Mutating a minibinder against a putative Marinicella pterin-4-alpha-carbinolamine dehydratase

The starting design was a 77-residue minibinder that laid its strands against a putative pterin-4-alpha-carbinolamine dehydratase from Marinicella, possibly a single domain of that protein. All structures and binding effects described here were computed, not observed.

Target sequence: MNNSDTLETQCQPCQGGMNALSQDQIKSYMQTINPAWQYLPEAVSIKRSFNFKNFSKTMFFVNAVAAMADQQGHHPDVEFGYNYCRVRLTTHEAKGLTTNDFICAKKVDGLV

Starting design: RAAARFVLRLDPARGELRLEEPAREPDFAGRFSSLGPENQILMLTPFRRDGRLYFDVLYKLNGRRRRAVFRLPPDAQ

This is the structural model for those sequences.
């Protein structure tokens, strides 16, 4: 699989070459991930909230997200409490969303 | 509205991980962001000691694996 229009299964390095997606591309990629992901146009990011029955389950998920991010080399912003976690994805180098954000969103979807 | 409890902030320039004062009126109990493969939060392990909640944090800073323990504010259950 090359770097064409196909969504890769692994994040790619953003150094100097990755372009922010257009609004039409974002709309299209939003359909490839869980409907609970929310596009935040003002922050040019996507965000999903997850609820858990207790802190132990919450922290297990938080650590699973951290491990996935380490493996992919692409890192979300994470907020959490006793029984919830919010994951927000954006690509700072592109000042917007890239295919990496959607690859990571799909991988996060697979953790629940 | 949940009171802010902590932000874990990697500071590669100072070579440190900080637990910072909460943002005024935030809607989260904890927050962190990693900065890339050389500066990232790897694992947060909660534990209790003497009725207090702590995090044992495994992280990487400027390419080196490090560990720190932070005591959380009293209202972080």
């Amino acid at each position: 699989m090359n770097n064409s229009d196909t969504l890769e299964t692994q994040c790619q390095p953003c150094q100097g070459g990755m372009n922010a997606l257009s609004q039409d591309q974002i709309k299209s990629y939003m359909q490839t991930i869980n409907p609970a992901w929310q596009y935040l146009p003002e922050a040019v990011s996507i965000k999903r909230s997850f609820n858990f029955k207790n802190f132990s389950k919450t922290m297990f998920f938080v650590n699973a997200v951290a491990a996935m991010a380490d493996q992919q080399g692409h890192h979300p912003d994470v907020e959490f409490g006793y029984n919830y976690c919010r994951v927000r994805l954006t690509t700072h180098e592109a000042k917007g969303l890239t295919t990496n954000d959607f690859i990571c969103a799909k991988k996060v979807d697979g953790l629940v | 509205r949940a009171a802010a409890r902590f932000v874990l902030r990697l500071d590669p320039a100072r070579g440190e991980l900080r637990l910072e004062e909460p943002a005024r009126e935030p809607d989260f109990a904890g927050r962190f962001s990693s900065l890339g493969p050389e500066n990232q939060i790897l694992m947060l392990t909660p534990f209790r000691r003497d009725g207090r909640l702590y995090f044992d944090v495994l992280y990487k800073l400027n390419g080196r694996r490090r560990r720190a323990v932070f005591r959380l504010p009293p209202d972080a259950q």

The binder's third strand paired with a target strand, its A29 and G30 making backbone hydrogen bonds to F80, and its F32 to V78. The F32 ring lay against target V62, V78 and F80. Binder L44, P46, L53 and F55 covered a hydrophobic patch formed by target F55, M59 and F80. On the polar side, binder S33 and Q40 hydrogen-bonded to target D77 and D70 respectively.

Round 1. The outcome of S34→D with P46→Y was a large predicted destabilization of the complex. Binder S34 had rested on target H75, and P46 on target F55 and M59, but the variant could not be placed reliably. A new charge near target D77 or a bulky ring in proline's place could have been responsible.

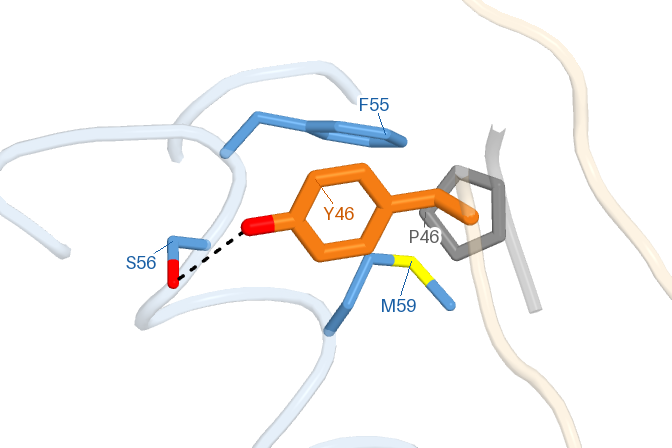
P46→Y beside target F55, S56 and M59, with the old side chain gray, the new one orange and target residues blue. Only one of the repeated predictions is pictured each time, with dashes for its possible hydrogen bonds; the text goes by what most predictions agree on, which may be fewer bonds.

Round 2. Introducing Q40→N improved predicted binding. On the binder's fourth strand, glutamine had packed against target D70 and hydrogen-bonded to it. Asparagine kept that bond, added one to target H75 and packed there instead, suggesting that the shorter amide suited both partners. Binder K60 also gained a salt bridge to target D70, and F28 replaced F6 against target F80. This became the running best.

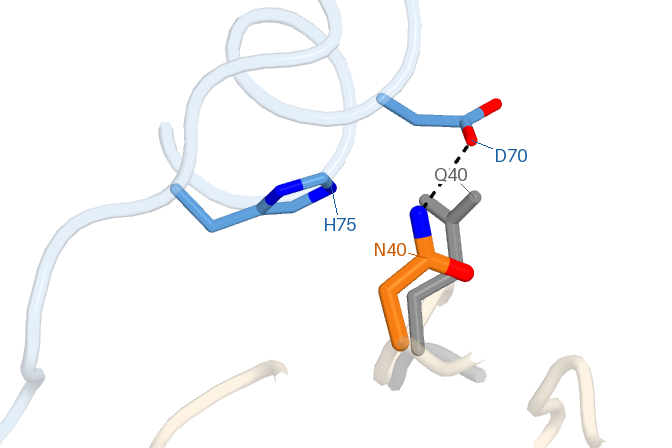
Q40→N with target D70 and H75.

Round 3. With E16→R and F32→I, expected affinity fell sharply. Binder position 16 had no lasting target contact in either form. I32 kept the backbone bond to target V78 and the contact with F80, but lost the packing on V62 and V78. Binder E25 also came near the like-charged target E79. The lost packing was a plausible cause, though this pair could not establish it.

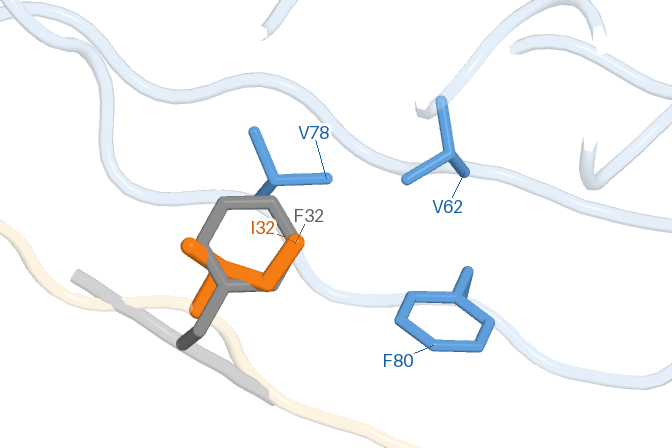
F32→I with target V62, V78 and F80.

Round 4. The A29→S variant was predicted to bind less well than the running best. Alanine, on the binder's third strand, had only grazed target E79, F80, G81 and Y84, and serine grazed all but E79. Binder S34 gained a hydrogen bond to target H75, while F28 lost its packing on target F55. These mixed changes gave no clear explanation.

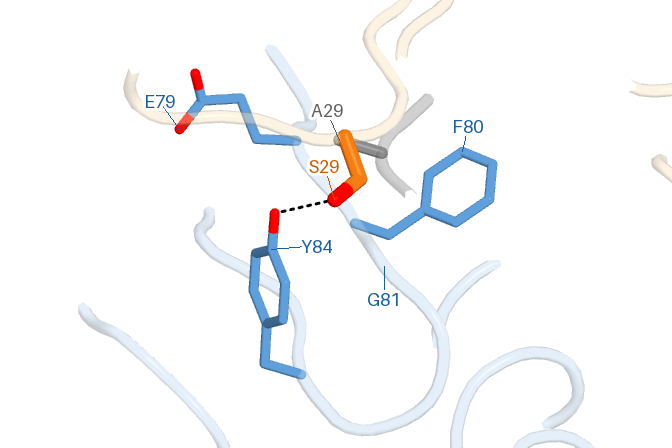
A29→S with target E79, F80, G81 and Y84.

Round 5. For F32→I alone, modelled binding worsened greatly. Where the binder's phenylalanine had spanned target V62, V78 and F80, isoleucine yielded no dependable placement. This mutation was therefore damaging without E16→R, probably because a shorter, branched side chain could not cover the same surface as the flat ring.

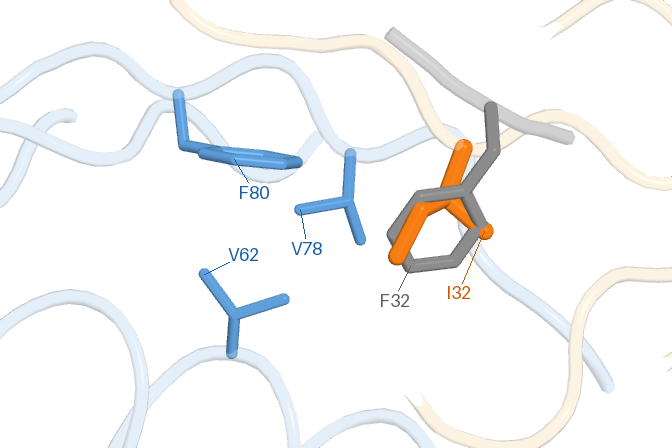
F32→I beside target V62, V78 and F80.

Round 6. R31→F strongly destabilized the computed complex. Arginine, on the binder's pairing strand, had lain against target E79, and with phenylalanine the binding mode was uncertain. An aromatic ring presumably made a poor neighbor for a carboxylate that had faced a flexible, positive side chain.

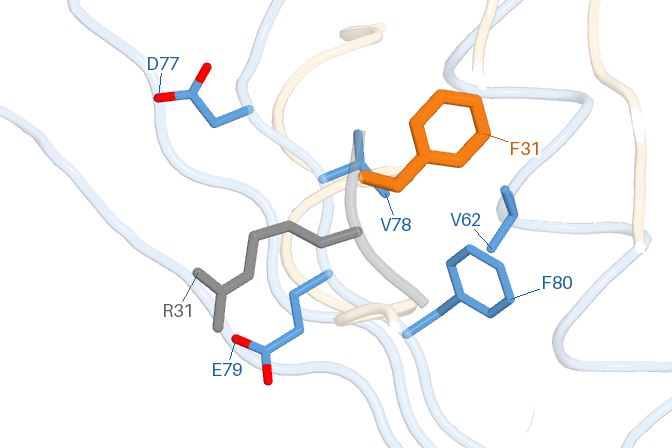
R31→F, laid onto the earlier design's pose, with target V62, D77, V78, E79 and F80.

Round 7. Introducing I41→A brought a steep decline in predicted binding. Both side chains, on the binder's fourth strand, made only marginal contact with target A66, yet binder F28 lost its packing on target F80. Isoleucine may have supported the binder's own sheet, since direct contacts did not account for the loss.

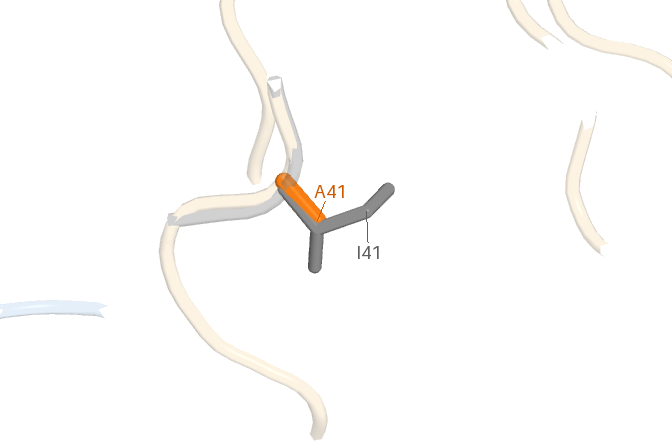
I41→A, with no target residue close enough to be drawn.

Round 8. With G30→S and P37→D, affinity was expected to drop far below the running best. Binder G30 had paired with the backbone of target F80, and the loop residue P37 had skimmed target G73 and H75. No convincing pose emerged. Serine might have crowded the pairing, or losing proline might have loosened the loop.

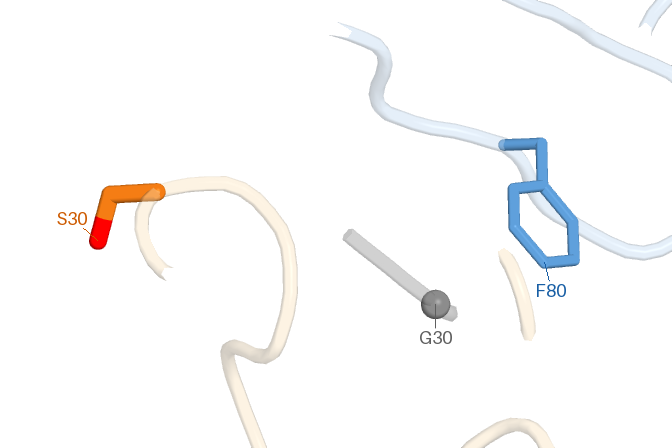
G30→S, laid onto the earlier design's pose, with target F80.

Round 9. The variant carrying F32→W and S34→N was a much worse predicted binder. W32 kept the backbone bond and packed on target V78 and F80, but no longer on V62. N34 stayed against target H75 and added hydrogen bonds to P76 and D77. The binder shifted, however, and its F28 left target F55, F80 and G81. The new bonds apparently did not compensate, and neither mutation could be singled out.

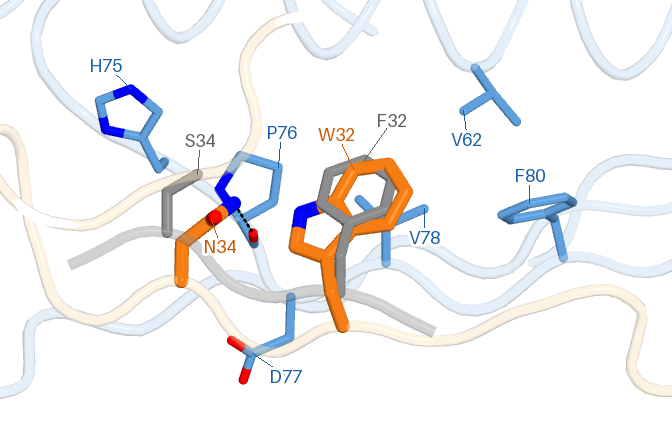
F32→W and S34→N with target V62, H75, P76, D77, V78 and F80.

Round 10. For P22→R, modelled binding improved. This binder loop position made no persistent target contact before or after, but binder R31 gained a salt bridge to target E79. The effect was probably indirect, through altered loop geometry or added positive charge toward an acidic surface. R22 joined N40 in the running best.

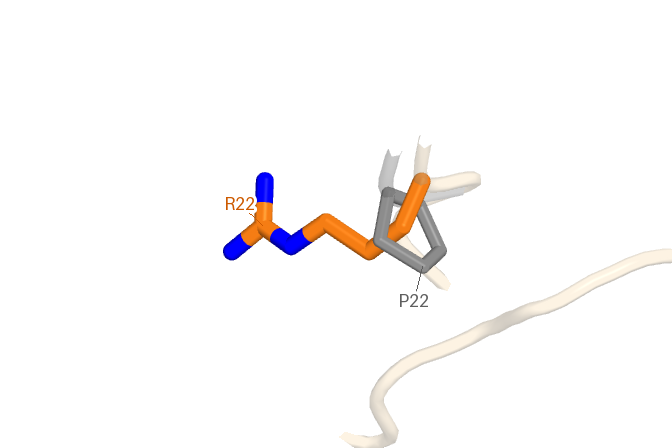
P22→R, with no target residue near enough to be shown.

Round 11. The outcome of S34→T was a less stable predicted complex. In this binder loop, serine and threonine both packed on target H75 and hydrogen-bonded to it, and binder S33 gained packing on target D77. The contacts did not explain the decline, although the extra methyl group may have strained the loop.

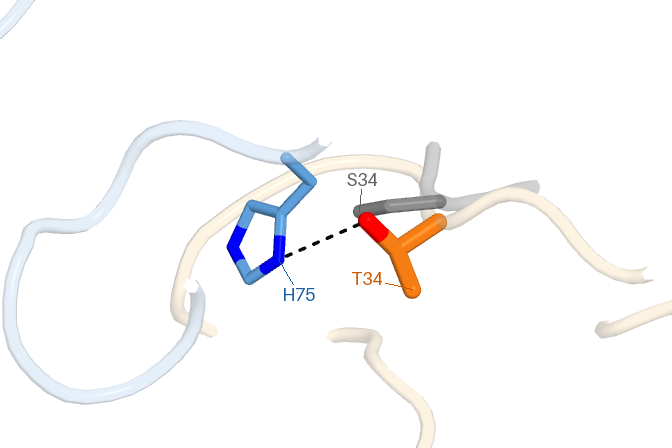
S34→T with target H75.

Round 12. Introducing L44→I weakened computed binding considerably. On the binder's fourth strand, isoleucine retained leucine's packing on target M59 and F80 and its backbone bond to N63. However, binder F55 lost contact with target M59. Branching nearer the backbone may have disturbed how the neighboring hydrophobic side chains fitted together.

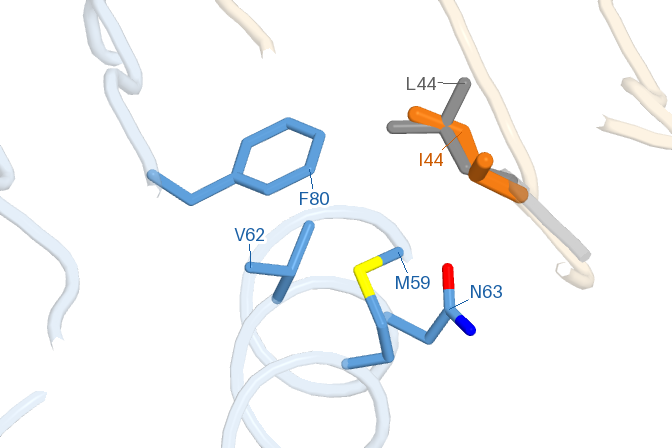
L44→I with target M59, V62, N63 and F80.

Round 13. With L44→Y, expected affinity decreased greatly. Leucine's contacts with target M59, N63 and F80 gave way to a binder with no trustworthy position. Together with the isoleucine result, this suggested that the site needed leucine's particular shape, and that hydrophobic bulk was not enough.

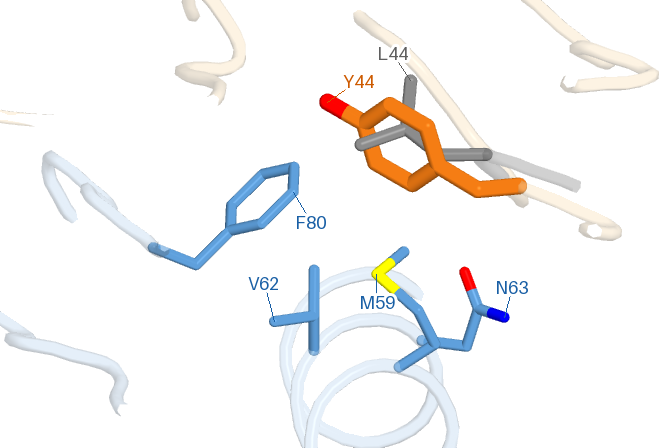
L44→Y beside target M59, V62, N63 and F80.

Round 14. The variant with R5→A and A29→S was predicted to bind better than the running best. Binder R5, on the first strand, had brushed target E79, whereas alanine made no regular contact. S29 touched the same target residues as A29, just as lightly, and binder N40 lost its bond to target D70. None of this explained the gain. A29→S had been unfavorable in round 4, but R22 had arrived since, so R5→A could not take sole credit. Both mutations were carried forward.

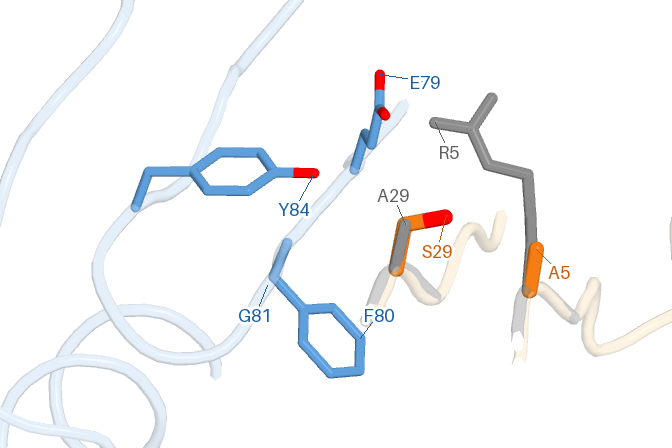
R5→A and A29→S with target E79, F80, G81 and Y84.

Round 15. For F28→V with I41→M, modelled binding was far worse. The binder's loop residue F28 had packed on target F55, G81 and Y82, while valine only grazed F80. M41, like isoleucine, scarcely reached target A66. Losing the ring was the visible change, but position 41 had already proved sensitive and could have contributed.

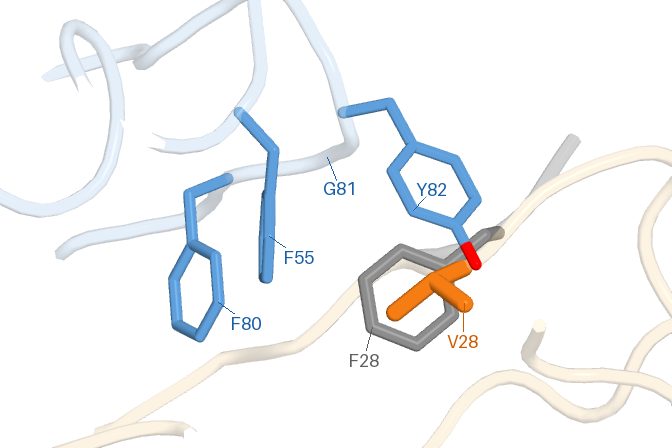
F28→V with target F55, F80, G81 and Y82.

Round 16. G36→P greatly destabilized the predicted complex. Glycine had made only slight contact with target H75, and the proline variant could not be positioned with confidence. Proline's restricted backbone probably disfavored the turn that presented binder S34 and N40 to that histidine.

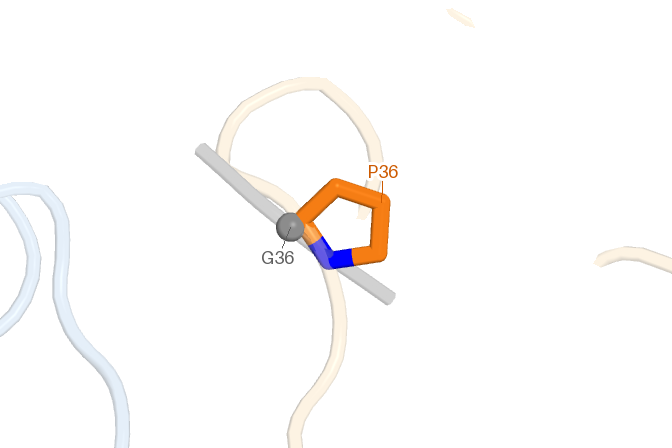
G36→P, with no target residue within drawing range.

The best design overall came from round 14 and carried R5→A, P22→R, A29→S and Q40→N. Its interface was modelled with confidence, and its predicted binding was far better than that of the start.

Final design: RAAAAFVLRLDPARGELRLEERAREPDFSGRFSSLGPENNILMLTPFRRDGRLYFDVLYKLNGRRRRAVFRLPPDAQ

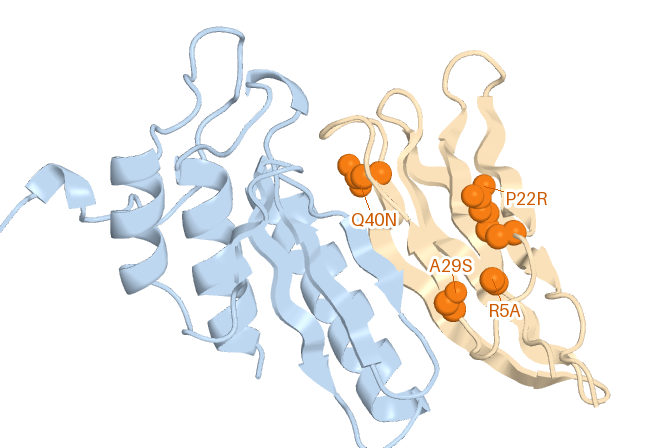
The final complex, with the target pale blue, the binder pale orange and side chains that differ from the start as orange spheres.

The predictions favored a binder that paired its backbone with target V78 and F80, through G30 and F32, and surrounded that pairing with closely fitted hydrophobic side chains. Phenylalanine at 32 covered target V62, V78 and F80. Binder F28, P46, L53 and F55 gathered around target F55. Leucine was preferred at 44, although only its backbone bond to target N63 persisted in the final model. On the polar side, the favored design placed the small S34 and N40 at target H75, S33 at D77, and the positive R31 and K60 at E79 and D70.

The predictions argued against isoleucine at binder 32 or 44, tyrosine at 44, phenylalanine at 31, threonine at 34, proline at 36 and alanine at 41. Changes at 28, 30, 37 and 46 were unfavorable only as parts of pairs, so caution there was less firmly grounded. Positions with little or no target contact shifted predicted binding in both directions, so the binder's own shape probably mattered alongside its contacts.